Client: The target is a bacterial stress-response A/B barrel domain-containing protein.

Target sequence: MKRLYQKLFILGAVLCMSACEAKNDEEKIVEEIKEIEMEEVVQPDSLLRHVVMFKFKDSTSPEKIQEVVDAFAALPSKIEQIKGFEWGTNNSPEGLNDGLTHVFTLTFHSEEGRAIYLPHPDHKAFGAVLGDSIDKVVVVDYWTH

Starting binder sequence: GDDDDDDDDDRKEELLRAMERMMDILFDYAENEGSFSDDDYDSLYEYEFEFYEAFEDGDLDEALQILIAFAI

Folding the sequences together gives this model.
């Protein structure tokens, strides 16, 4: 008997045996089969990093800098596609940092997640907080290895 | 600076190309994924409108700031 027919036969037998709750049990069995099929798919553990590096204008007040940092750090609670978020200030001793002072690393699980993030209304609201406070920006995106 | 016309032309081209590429990528994802809400589309069109308004007015610093806010 071919494997496809075995799967269909087992599904049919379960439906017959579970007559009192057949509809709910059927959906549960379909979900278990999908989960098994997904578990058989081995994919590389790769994450999409969106790395944003700033230098603020000399005219940008410390209070404005803090407001920008706080608004950026609030985005993960508003935009579910942000799967990771961390930030810090540059402390490299070599001076090979082009004057960039703040580094923010966002993590997405897909390019679609990033595509939803960019036009998201809460991201646009963050852009309004940013205003014209930035002197220099570098954005680097990559898939992890 | 001394060569404002050449620098402005190069800068205009870079800004326009970057904005057009972002819009192309995002609209392509929207067509294929169907994941954008009406609010997401409104935000996307607002970025486009604000950028081109500043760009057509010749305020390339403002156009850049809009593109930065969009890209980060």
């Amino acid at each position: 008997m071919k494997r496809l027919y075995q799967k269909l036969f087992i599904l049919g037998a379960v439906l017959c045996m579970s007559a009192c709750e057949a509809k709910n049990d059927e959906e549960k069995i379909v979900e278990e089969i999908k989960e098994i099929e997904m578990e058989e798919v081995v994919q590389p553990d790769s994450l999409l990093r969106h790395v944003v590096m700033f230098k603020f204008k000399d005219s940008t007040s410390p209070e404005k800098i803090q407001e920008v940092v706080d608004a950026f750090a609030a985005l993960p609670s508003k935009i579910e596609q942000i799967k990771g978020f961390e930030w810090g200030t540059n402390n490299s001793p070599e001076g090979l940092n082009d004057g960039l002072t703040h580094v923010f690393t966002l993590t997405f699980h897909s390019e679609e997640g990033r595509a939803i993030y960019l036009p998201h209304p809460d991201h646009k609201a963050f852009g309004a907080v940013l205003g014209d406070s930035i002197d220099k920006v570098v954005v680097v995106d990559y898939w992890t290895h | 600076g001394d060569d404002d016309d050449d620098d402005d032309d190069d800068r205009k081209e870079e800004l326009l190309r970057a904005m057009e590429r972002m819009m192309d990528i995002l609209f392509d994802y929207a067509e294929n994924e169907g994941s954008f809400s009406d609010d997401d589309y409104d935000s996307l069109y607002e970025y486009e409108f604000e950028f081109y308004e500043a760009f057509e007015d010749g305020d390339l610093d403002e156009a850049l700031q809009i593109l930065i806010a969009f890209a980060i």

Consultant: All the structures and binding effects discussed here are computed predictions, not measurements.

Client: The binder's Y47, in helix 2, rests against the target's K124. What would you expect from Y47->F?

Consultant: Expect weaker binding, likely. The ring still meets K124, so the contacts don't explain why removing the hydroxyl hurts. The starting design remains the current lead.

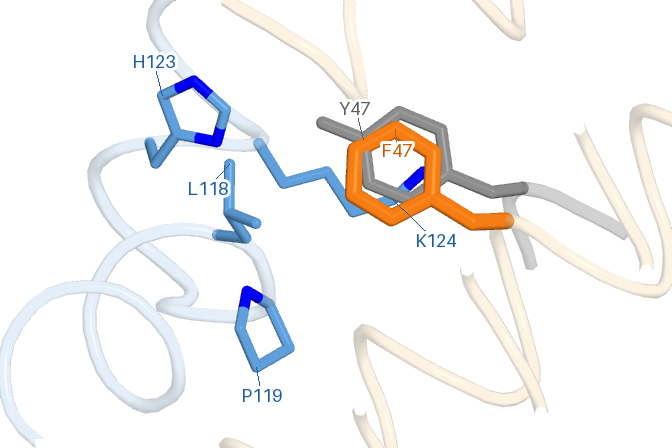
Y47->F beside the target's L118, P119, H123 and K124, with the old side chain gray, the new one orange and target residues blue. The close-ups each come from a single predicted structure, whose polar contacts are dashed; only those that persist from model to model count as bonds in the text.

Client: In the binder, S43 in helix 2 hydrogen-bonds to the backbone of target P119, and A71 in helix 3 makes a backbone hydrogen bond to target H50. Is S43->W with A71->S favourable?

Consultant: Unfavourable, by prediction, so neither is kept. The tryptophan lies along the target's P119, H120 and P121, but both hydrogen bonds disappear. The added surface may not repay their loss, though either swap could be responsible.

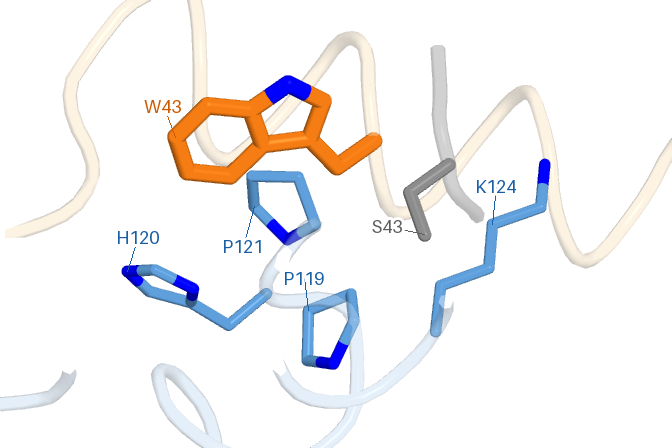
S43->W with the target's P119, H120, P121 and K124.

Client: The binder's Q65, in helix 3, touches target D132. Does Q65->H, together with A71->L at the contact with target H50, leave binding unchanged?

Consultant: No, predicted binding drops sharply, and the pair is discarded. Both new side chains only graze the target, the bond from position 71 goes, and binder L26 loses target L118. The bulkier residues may shift how the binder sits, but their effects can't be separated.

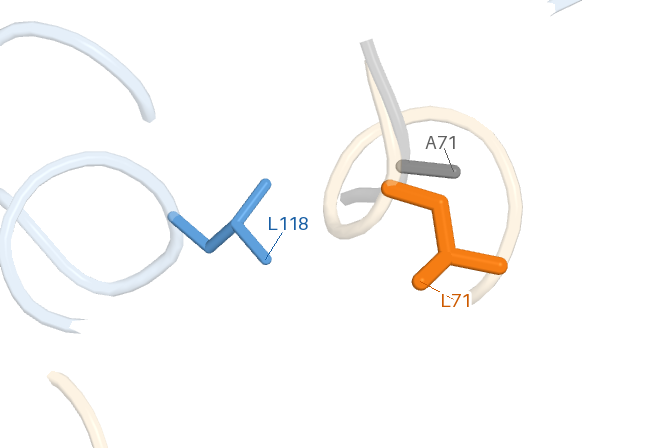
A71->L near the target's L118.

Client: The binder's D40, in helix 2, only brushes the target's P119, H120 and P121. What should I expect from D40->I?

Consultant: Expect stronger binding, probably. Isoleucine settles against P119 and H120, while binder S43 gains target P121 and binder F70 gains target P119. This proline-rich patch presumably suits a nonpolar side chain better than a carboxylate, which is costly to strip of water. This variant becomes the current lead.

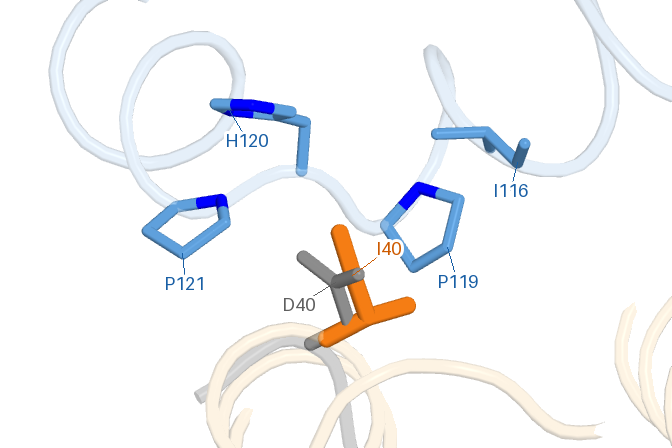
D40->I with the target's I116, P119, H120 and P121.

Client: Binder S43 now touches target P121 as well as bonding to P119, and binder E50 forms a salt bridge with target K124. Is S43->D with E50->H favourable?

Consultant: Strongly unfavourable in the prediction, so the current lead stands. The aspartate takes over the salt bridge to K124 but leaves both prolines, and the histidine finds no lasting partner. A relocated charge pair apparently can't replace the original arrangement, although neither swap is isolated.

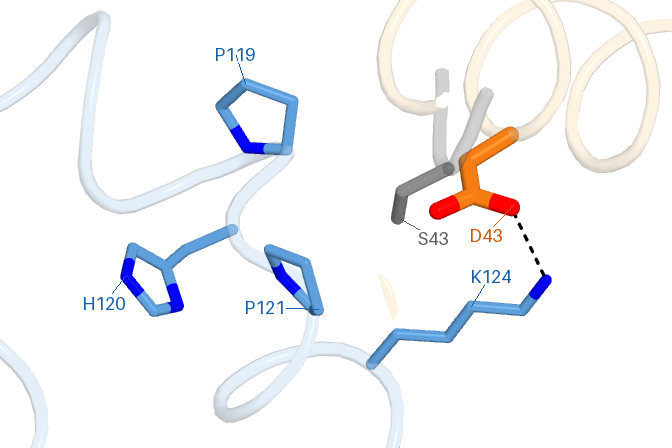
S43->D with the target's P119, H120, P121 and K124.

Client: In the current lead, binder Y47 touches target P119 and K124 and hydrogen-bonds to the K124 backbone. Does Y47->K leave binding unchanged?

Consultant: No, modelled binding goes down, so tyrosine stays. The lysine keeps only a contact with K124, and binder F70 also loses target P119. A flexible, positive chain is probably a poor substitute for a ring between a proline and another lysine.

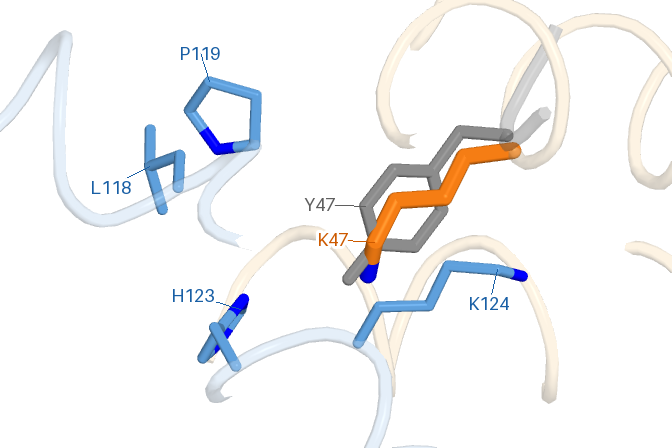
Y47->K with the target's L118, P119, H123 and K124.

Client: The binder's terminal I72 sits among the target's V52, F54, F126 and L130, with backbone hydrogen bonds to target H50 and Y117. What would I72->M do?

Consultant: Expect roughly unchanged binding. Methionine keeps all of those contacts and also reaches target V137. The hydrophobic pocket seems to accept either shape, with no clear reward for extra length. The swap isn't carried forward.

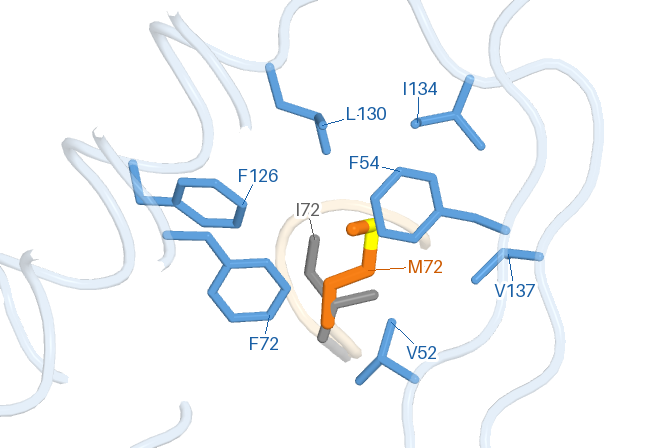
I72->M among the target's V52, F54, F72, F126, L130, I134 and V137.

Client: The binder's E46, in helix 2, makes a salt bridge with target K124. Is E46->K favourable or unfavourable?

Consultant: Neither; it looks neutral in the prediction, and E46 stays. The new lysine still touches K124, without the bridge. That charge pair may be worth little, perhaps because binder E50 also offers K124 a partner.

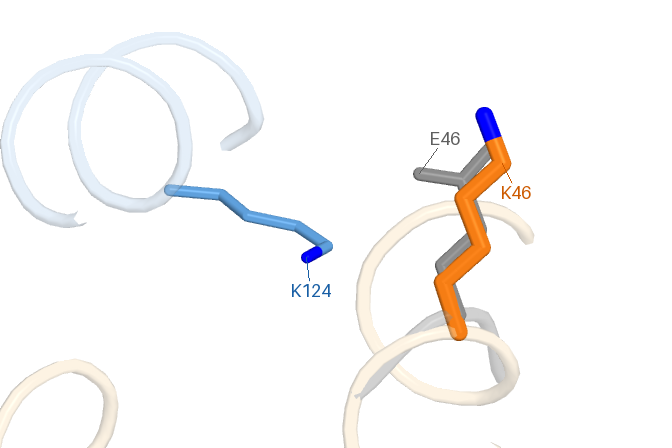
E46->K beside the target's K124.

Client: Return to binder A71 and its backbone bond to target H50. Does A71->H leave binding unchanged?

Consultant: Yes, essentially unchanged as computed, and alanine stays. The bond goes, and histidine only skims the target's H50, L118 and V139, while binder M22 gains L118. So losing this bond need not be costly, and may not explain the earlier paired swaps here.

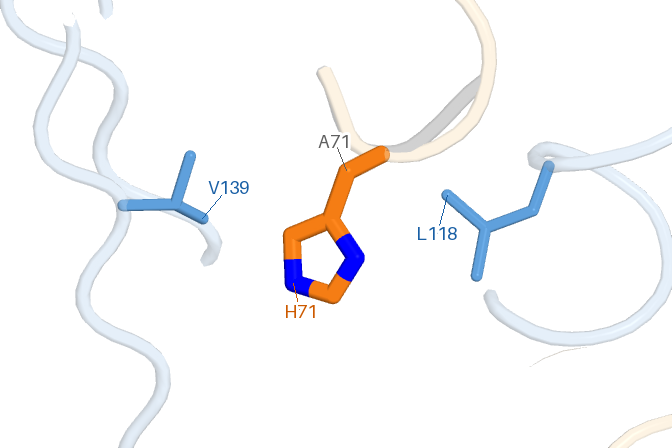
A71->H near the target's L118 and V139.

Client: What would you expect from Q65->M, where the binder's glutamine touches target D132?

Consultant: Expect about the same binding. Methionine lies against the target's G131 and D132, suggesting that this loop contact doesn't need glutamine's amide. The current lead is unchanged.

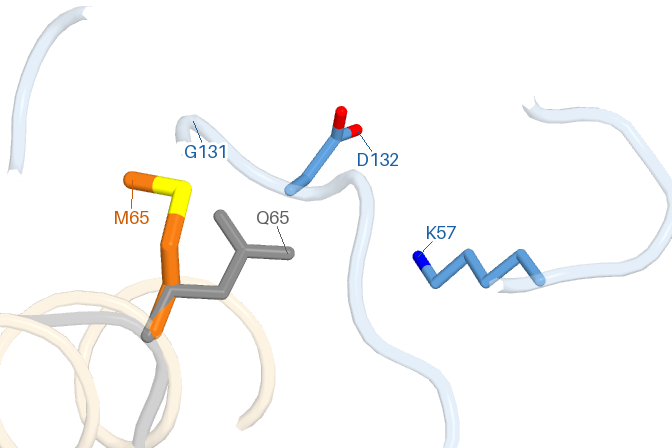
Q65->M with the target's K57, G131 and D132.

Client: Binder Y47 has its contacts with target P119 and K124, including the hydrogen bond, and binder F70 in helix 3 touches target L118 and P119. Is Y47->F with F70->L favourable?

Consultant: Favourable, by prediction, and both join D40->I in the current lead. F47 loses the hydrogen bond but still touches P119 and K124, L70 keeps only L118, and binder S35 gains a hydrogen bond to target E112. The smaller side chains may fit together better. Y47->F alone was predicted to hurt the starting design, but the background has changed too, so leucine can't simply take the credit.

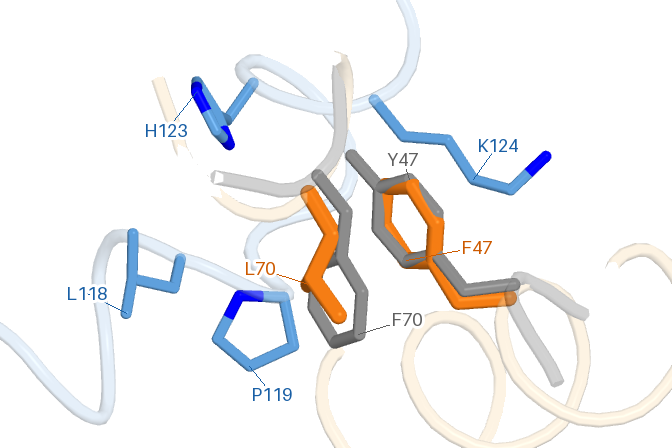
Y47->F and F70->L with the target's L118, P119, H123 and K124.

Client: The binder's Y29, in helix 1, hydrogen-bonds to target E111 and lies across E111, E112 and A115. Does Y29->A leave binding unchanged?

Consultant: Yes, predicted binding hardly moves, although alanine retains just a glancing contact with A115. Perhaps the tyrosine's contacts only repay the cost of shielding those glutamates from water. The current lead keeps Y29.

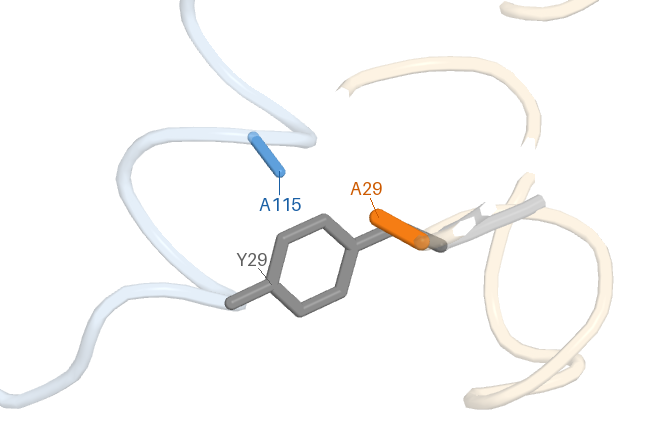
Y29->A near the target's A115, with the old binder laid onto the new pose.

Client: Binder S43 engages target P119 and P121, and binder L70 rests on target L118. What should I expect from S43->N with L70->R?

Consultant: Expect much weaker binding, and neither is kept. Both new residues leave those partners for target K124, putting the arginine near a like charge. Binder helix 1 also loses contacts with target E111 and A115. Repulsion, lost packing and the missing serine bond could all contribute.

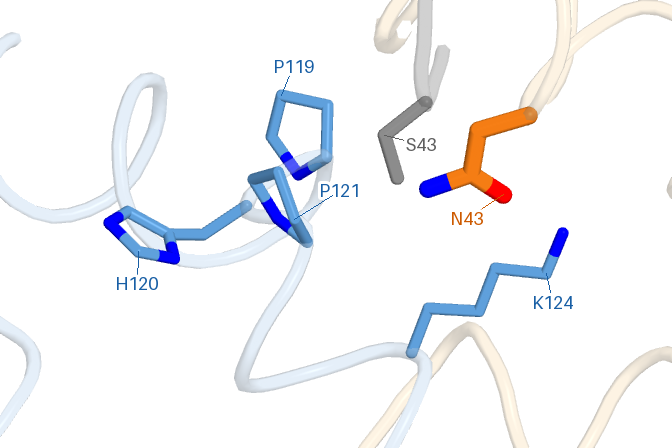
S43->N with the target's P119, H120, P121 and K124.

Client: Binder Q65 now touches target G131 and D132. Is Q65->E favourable or unfavourable?

Consultant: Neither; the computed effect looks neutral, so glutamine stays. Glutamate still touches D132 despite their matching charges. Water may screen the repulsion, which would fit this position's tolerance of methionine too.

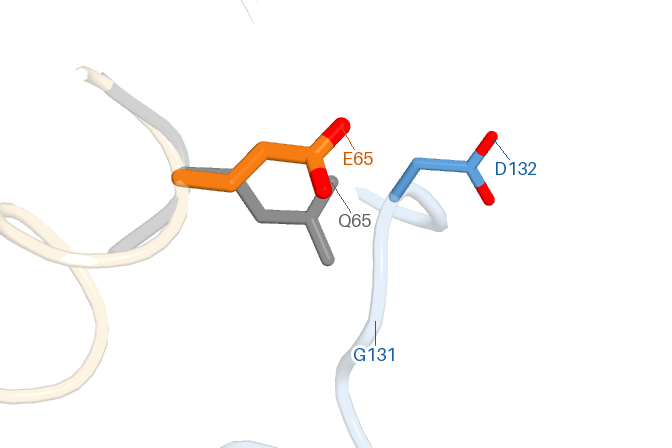
Q65->E beside the target's G131 and D132.

Client: The binder's F36, in the loop between helices 1 and 2, covers the target's A115, I116 and P119. Does F36->L leave binding unchanged?

Consultant: No, predicted binding goes down, and F36 stays. Leucine reaches only I116, and binder S35 loses its bond to target E112. Spanning this patch probably takes the breadth of a ring.

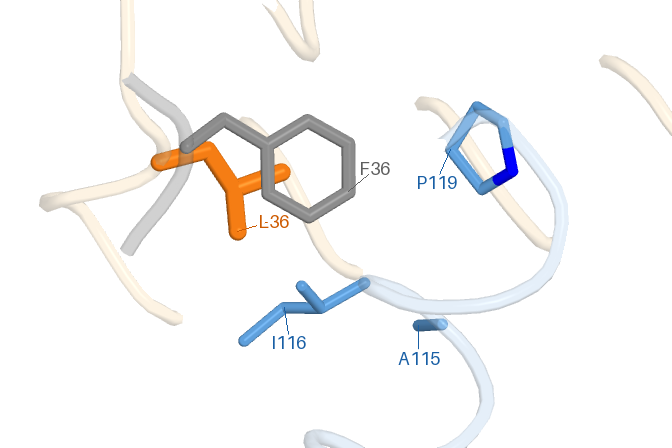
F36->L with the target's A115, I116 and P119.

Client: At that same patch, what would you expect from F36->V combined with A69->L? Binder A69, in helix 3, only grazes target H123 and G127.

Consultant: Expect weaker binding, likely, so both are dropped. Leucine gains packing against target G127 and L130, but valine makes no stable contact, and binder F47 loses target P119. Removing the ring is a plausible cause, given F36->L, though A69->L has no separate verdict.

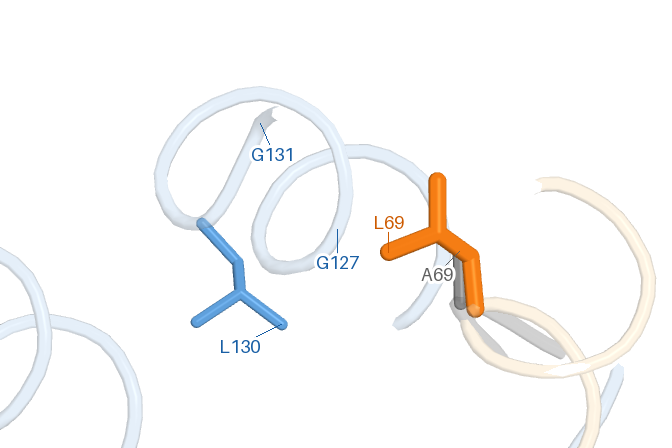
A69->L with the target's G127, L130 and G131.

Client: The binder's M23, in helix 1, has no persistent contact with the target. Is M23->L favourable?

Consultant: It looks neutral in the prediction. Leucine makes no lasting contact either, as might be expected of a conservative swap away from the interface. M23 stays.

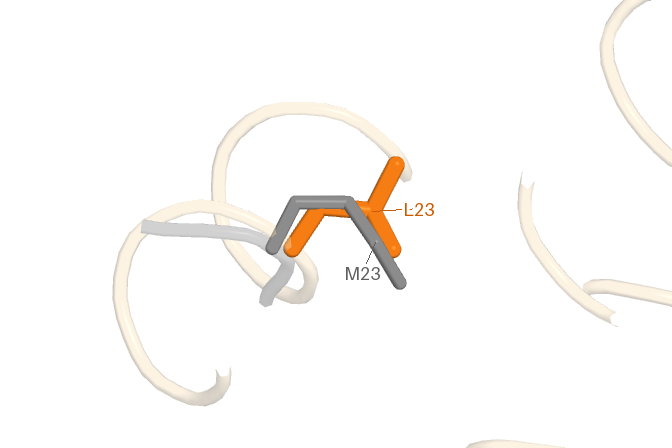
M23->L, with no target residue close enough to be drawn.

Client: Binder S43 meets target P119 and P121, while binder I72 touches target V52, F54 and F126 and bonds to H50 and Y117. Does S43->H with I72->L leave binding unchanged?

Consultant: No, modelled binding falls steeply, and the current lead stands. Histidine touches both prolines but lacks the serine's hydrogen bond, and binder I40 loses target H120. Leucine keeps the backbone bonds but trades target F54 for L130. Crowding at position 43 or a poorer pocket fit could be responsible.

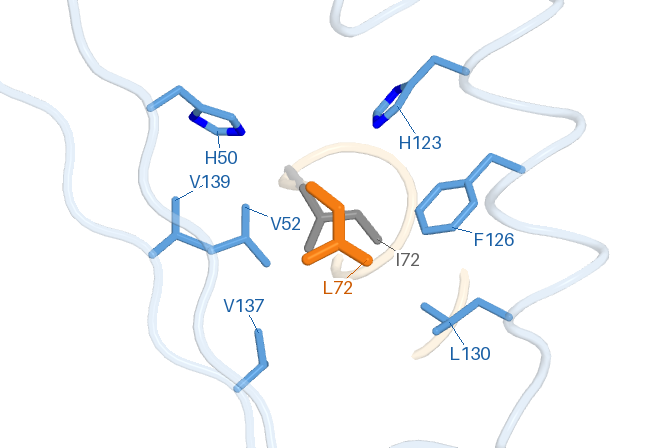
I72->L among the target's H50, V52, H123, F126, L130, V137 and V139.

Client: Which design comes out best overall?

Consultant: The one carrying D40->I, Y47->F and F70->L. Its predicted binding is far better than the starting design's, and its interface is modelled with confidence.

Final binder sequence: GDDDDDDDDDRKEELLRAMERMMDILFDYAENEGSFSDDIYDSLYEFEFEFYEAFEDGDLDEALQILIALAI

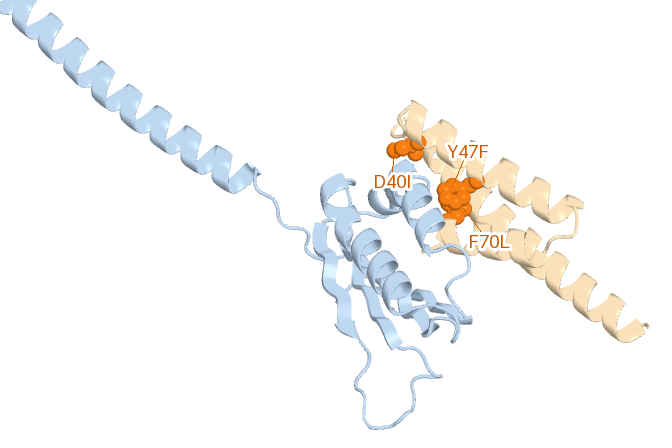
The whole final complex, with the target pale blue, the binder pale orange and the side chains that differ from the start as orange spheres.

Client: What does this target want from a binder?

Consultant: The predictions favour nonpolar coverage of the target's stretch from A115 to P121. On the binder, that means a broad ring at 36, isoleucine rather than aspartate at 40, and a ring at 47, with phenylalanine there favoured in combination with leucine at 70. They also favour keeping serine at 43, bonded to the target's P119 backbone: every variant replacing it fares worse, though each carries another swap.

At binder position 72, isoleucine or methionine suits the pocket around target V52, F54 and F126, with the backbone bonded to target H50 and Y117. Binder E50 pairs with target K124, but its own worth isn't isolated. Binder positions 23, 29, 46, 65 and 71 tolerate the single swaps tried.

The predictions argue against shrinking binder F36 or putting lysine at 47 and, less certainly, against arginine at 70 or any larger replacement for S43.